User: What is the target?

Model: Glutaredoxin-3 from an unclassified Planctomycetota bacterium, possibly just one domain of the protein.

User: The binder is a nanobody, numbered sequentially along its chain.

Target: MKAEIYTWSYCPFCIRAKELLDQRGVAYDEHVMDGKDAELGEVKRKFDHGTVPIVLLDGEFIGGFSELQAVDRAGGLKD

Starting binder: QVQLQESGGGLVQAGGSLRLSCAASGNISYFGNVGWYRQAPGKEREFVAAIDKDGNTLYADSVKGRFTISRDNAKNTVYLQMNSLKPEDTAVYYCASLDPEYWGQGTQVTVSS

Folding the sequences together gives this model.
């Protein structure tokens, strides 16, 4: 599986989301949104999600860090 | 814009406790992911603790078990309960929103031996 994640560089929850993906061996593409406030605003409206990280698994929006953790607890993060 | 105001700092003896508050005003939609950071003289600013909208928390290893971050969404306020304080906890403590990044002015915490 492959993840896509929108992040802010100093956001601890973004750091933790990437660590979880690394621990599970899930490859991901990261979109660093520092300095791209307008673009990040459009992504937030697109997914109706007001905070980073914004996480997609195999192209499906799942939420932020807490939703990624829930997927992991259910055994859904498979390399 | 969100405006962040820290309070609750002060002078305390080692082993003591303080509770810091971070009150948000203005555009509270930016008060989602909130963190506490600290900077001691001559050192880089370091992460202390963070809390998200759902109440999930993260802590730096140096403060785990001693500090507790919490939030009161009705008051748009985040708290940092600091127990078992040590002289090395002496720093200016900053509240920050983390998406987008806005900082408070800081509150001084001084822990004497």

Where is the site?

Model: It spans the target's helical residues P12, F13, R16, D37, K44, S66 and E67, and loops bearing W8, Y10, G50, T51 and V52. All structures and binding outcomes here are computed, not measured in a lab.

User: Each design builds on the best so far, the baseline. Could L58W with D99H weaken the interaction?

Model: Yes, it likely does. In CDR2, L58 rests against target P12, F13 and R16. In CDR3, D99 forms a salt bridge with target K44 and a hydrogen bond to the V52 backbone. The variant has no reliable pose; tryptophan's bulk or the missing charge could be responsible.

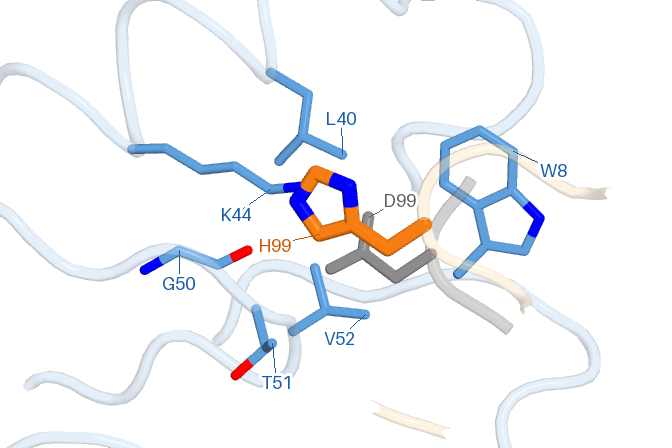
D99H overlaid on the earlier pose near target K44, T51 and V52, with the old side chain gray, the new orange and target residues blue. Only one of the repeated predictions is pictured each time, with dashes for its possible hydrogen bonds; the text goes by what most predictions agree on, which may be fewer bonds.

User: Might P100G bind more poorly?

Model: No, it should bind better, and becomes the baseline. CDR3's P100 lies against target W8, which glycine hardly reaches. Binder Y37 now meets W8, Y30 meets target G50, and D52 hydrogen-bonds to target S66, though D99's backbone bond and some packing on target F13 disappear. A more flexible loop may let the binder settle differently.

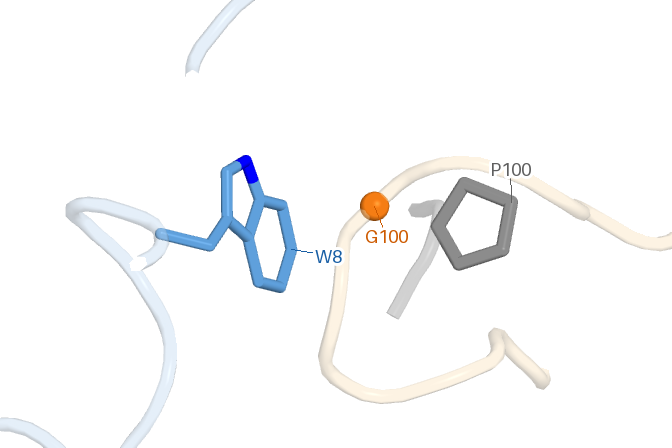
P100G beside target W8.

User: True or false: I51F with E101K would favor binding.

Model: False; predicted binding is far worse, with no dependable pose. CDR2's I51 only grazes target F13. CDR3's E101 pairs with target K44 but sits near the like-charged D37, so lysine swaps an attraction and a repulsion. Neither change can be blamed individually yet.

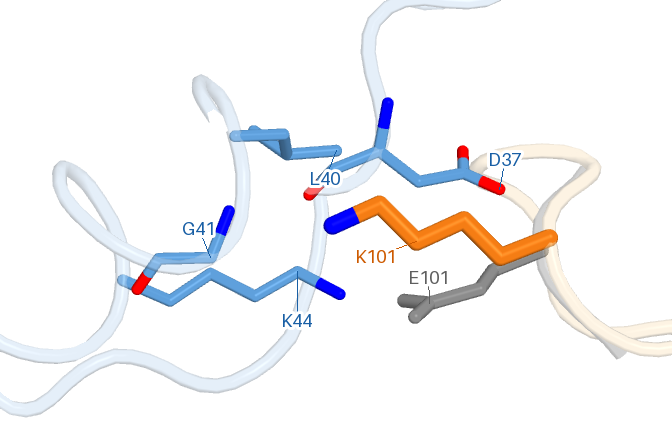
E101K overlaid on the earlier pose near target D37 and K44.

User: Claim: D52E with L98F makes a better binder. Agree or disagree?

Model: Disagree; it should bind much worse, and its placement is uncertain. CDR2's D52 touches target F13 and bonds to S66, while CDR3's L98 fits against target P12 and F13. Both replacements are larger and may crowd this patch.

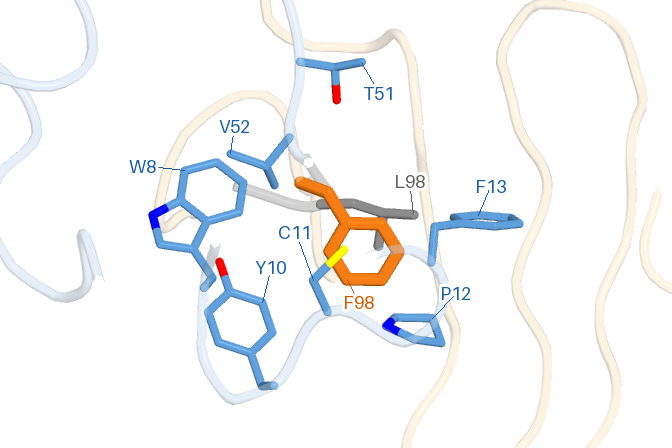
L98F near target W8, P12 and F13.

User: Could I51F alone weaken the interaction?

Model: Yes, it likely does. Either side chain scarcely reaches target F13. Binder Y37 gains contact with target Y10, but N33 loses its bond to the target's V52 backbone and L98 leaves target P12, suggesting an indirect shift of the loops.

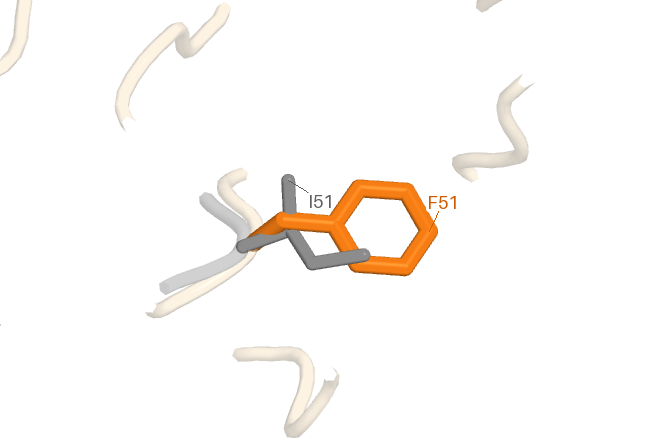
I51F, with no target residue close enough to draw.

User: Might N33H with S97D bind more poorly?

Model: Yes, much poorer binding is expected, without a clear pose. CDR1's N33 touches target T51 and bonds to the V52 backbone; CDR3's S97 brushes target W8. Histidine may fit badly, or aspartate may put a charge somewhere too sheltered.

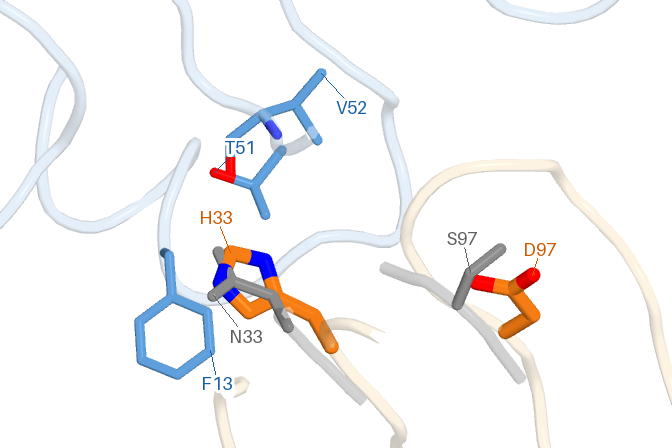
N33H and S97D near target F13, T51 and V52.

User: True or false: Y30L with G100S would favor binding.

Model: False; it should strongly disfavor binding, and no convincing pose emerges. CDR1's Y30 lies against target D48 and G50 and hydrogen-bonds to D48, which leucine's side chain cannot do. Serine may also restrict the loop at G100, near target W8.

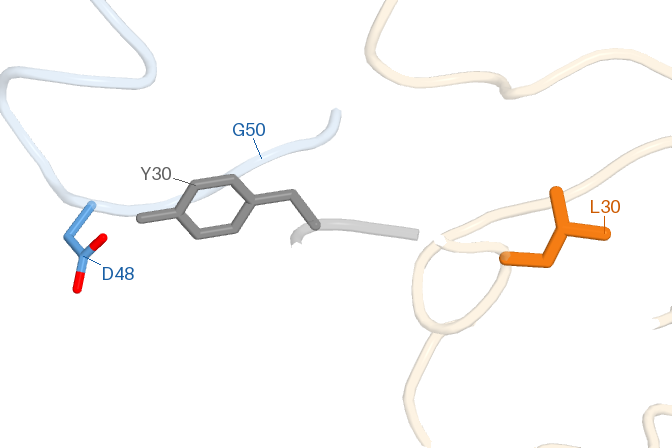
Y30L overlaid on the earlier pose near target D48 and G50.

User: Claim: T57Q makes a better binder. Agree or disagree?

Model: Disagree; the prediction is about equal, so the baseline stays. Neither polar side chain at this CDR2 position keeps a consistent contact with the target.

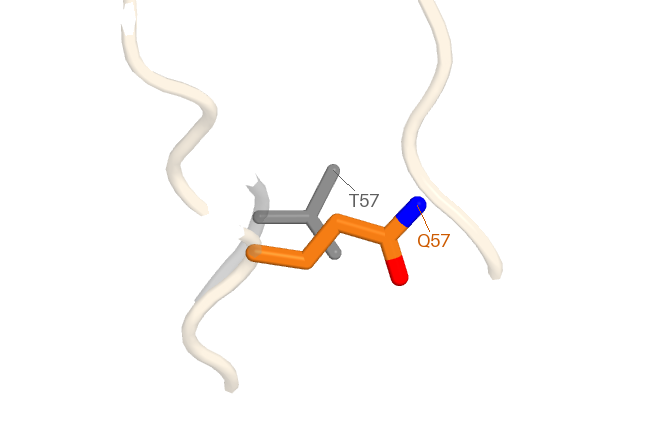
T57Q, with no target residue within drawing range.

User: Could N33D with L58E weaken the interaction?

Model: Unlikely; they should strengthen it, and both join the baseline. E58 keeps leucine's packing on target P12, F13 and R16 and adds a salt bridge to R16. D33 stays on target T51 but loses the V52 backbone bond, while binder N56 gains contact with target F13. The salt bridge is a plausible explanation, though neither change is tested alone.

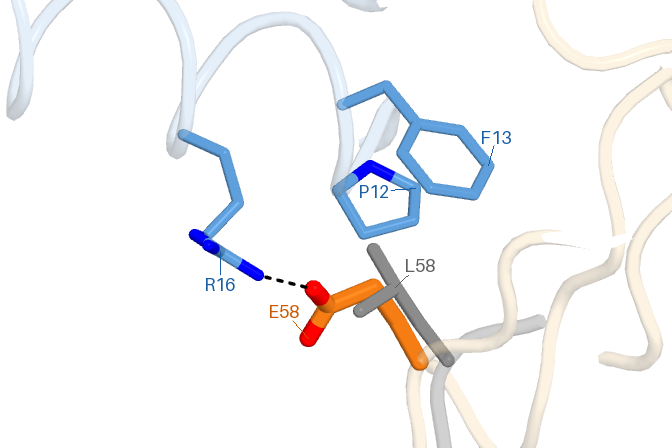
L58E beside target P12, F13 and R16.

User: Might Y30R with L98Y bind more poorly?

Model: Yes, far poorer binding is expected, with no trustworthy pose. Y30 now only skims target G50, while L98 sits against target P12 and F13. An aromatic ring may again be too large at 98, though the new arginine could also matter.

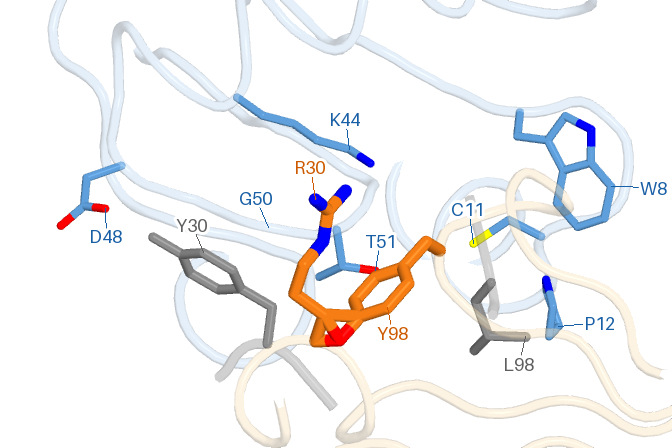
L98Y and Y30R overlaid on the earlier pose near target W8, P12, D48 and G50.

User: True or false: T57K with E101K would favor binding.

Model: True, as predicted, and this becomes the baseline. Position 57 barely reaches target F13 before or after. Binder 101 trades its salt bridge with target K44 for contact with D37, whose negative charge may suit lysine. However, binder K53 loses its salt bridge to target E67 and D99 loses some packing, so the contacts do not fully explain the gain. E101K's earlier result evidently depends on its partner change or background.

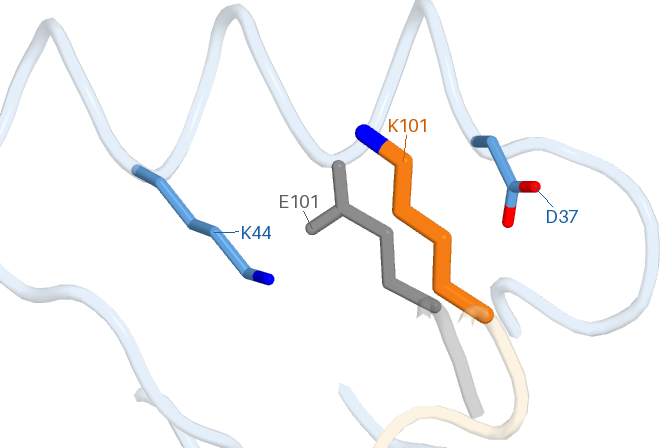
E101K near target D37 and K44.

User: Claim: E58A with G100R makes a better binder. Agree or disagree?

Model: Disagree; it should bind far worse. Alanine keeps only the contact with target F13, giving up P12 and the R16 salt bridge. R100 reaches target Y10, but the pose shifts, and binder Y37 loses its hold on target W8 and the Y10 backbone. Both lost charge and added bulk may contribute.

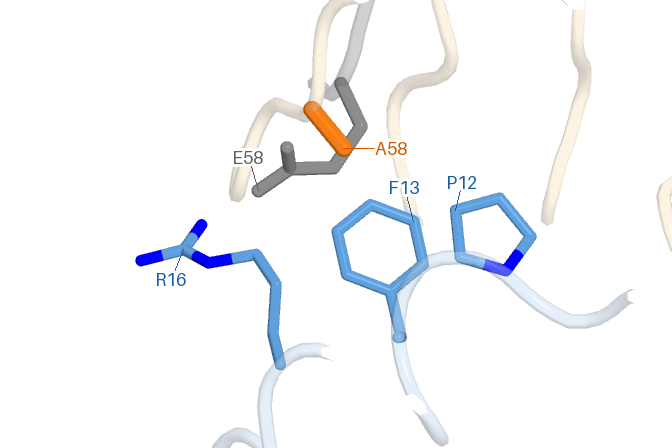
E58A beside target P12, F13 and R16.

User: Could D52F with K57T weaken the interaction?

Model: Yes, likely by a lot, and the pose is unresolved. Binder D52 touches target F13, where a second ring may not fit. Threonine at the peripheral position 57 appears in earlier baselines, making D52F the likelier cause.

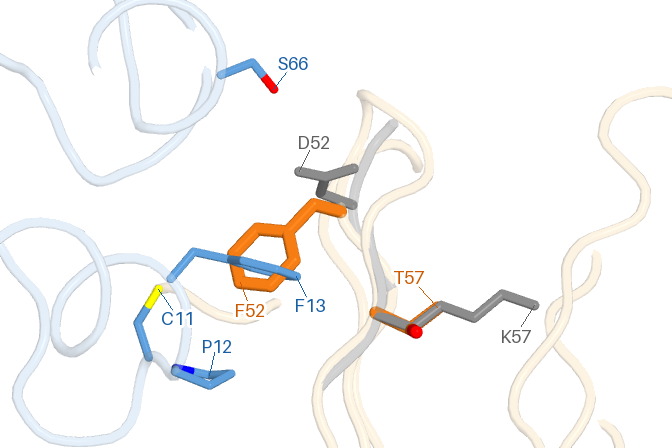
D52F and K57T overlaid on the earlier pose near target P12, F13 and S66.

User: Might N56L with L98F bind more poorly?

Model: Yes, much poorer binding is expected. At CDR2 position 56, leucine keeps target F13 and adds F65, but cannot hydrogen-bond to S66 as asparagine does. F98 also keeps target F13, exchanging P12 for C11, and binder K101 leaves target D37. Polar contacts form elsewhere, yet apparently do not compensate.

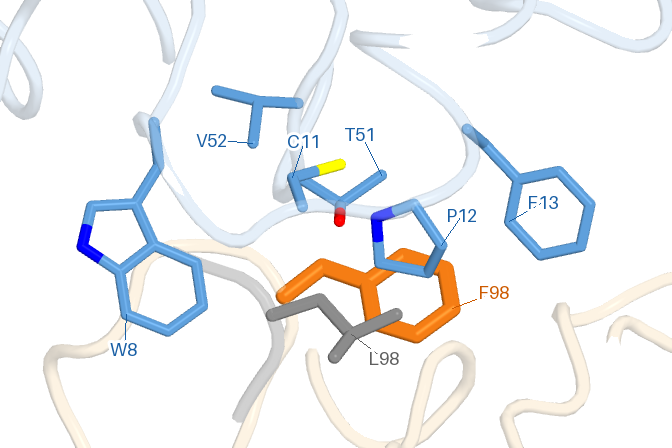
L98F near target C11, P12 and F13.

User: True or false: D33W with D52M would favor binding.

Model: False; predicted binding drops sharply, with no settled pose. These short aspartates lie against target T51 and F13, respectively. Larger hydrophobic groups may overfill that space.

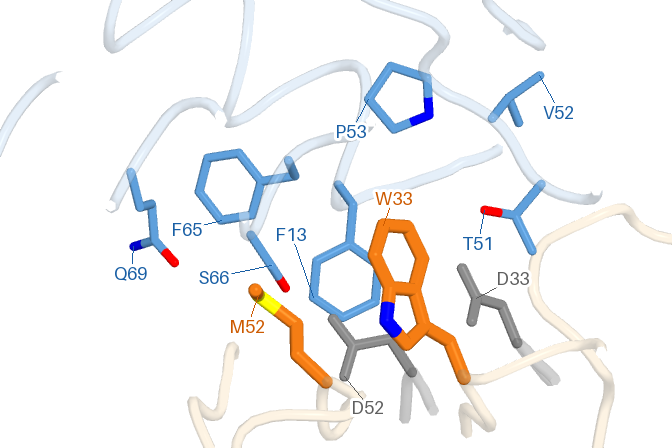
D33W and D52M near target F13, T51 and V52.

User: Claim: D99Y with K101V makes a better binder. Agree or disagree?

Model: Disagree; it should bind far worse, and cannot be placed reliably. D99 pairs with target K44, and K101 touches target D37. Neutral replacements probably forfeit that charge complementarity.

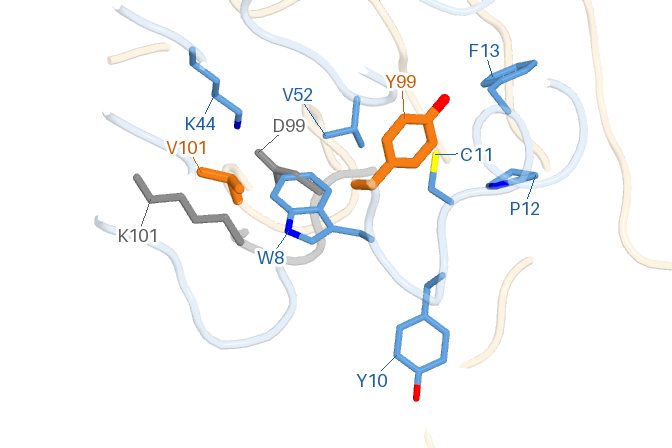
D99Y and K101V near target W8, Y10 and K44.

User: Which design is best overall, and what does this target want?

Model: The one carrying N33D, T57K, L58E, P100G and E101K, with a confidently modelled interface and far better predicted binding than the start.

Final binder: QVQLQESGGGLVQAGGSLRLSCAASGNISYFGDVGWYRQAPGKEREFVAAIDKDGNKEYADSVKGRFTISRDNAKNTVYLQMNSLKPEDTAVYYCASLDGKYWGQGTQVTVSS

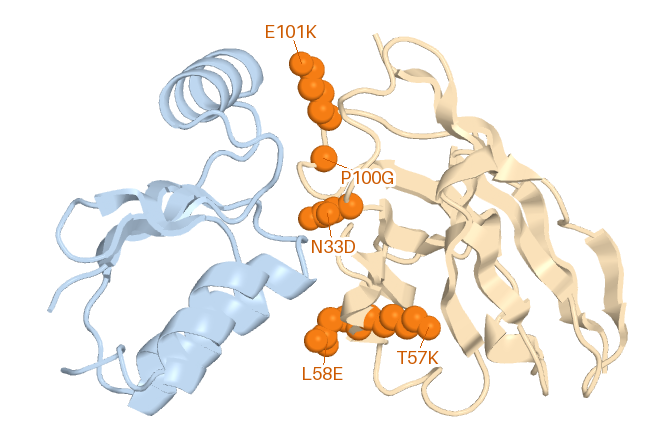
The final complex, target pale blue and binder pale orange, with changed side chains as orange spheres.

Model: The predictions favor modestly sized side chains around target P12 and F13, notably binder A50, D52 and L98, with framework F47 alongside. Target W8 takes the framework aromatics Y37 and W103, with glycine favored over proline at binder 100.

Around this core, they favor complementary charges: binder E58 for target R16, D99 for target K44 and, tentatively, K101 near target D37. Short polar groups suit the rest, with binder D54 and N56 bonding to target S66 and D33 against target T51.

Avoid phenylalanine at binder 51. Be wary of enlarging 33, 52, 98 or 100, or removing the acids at 58 and 99, although those warnings come from paired changes.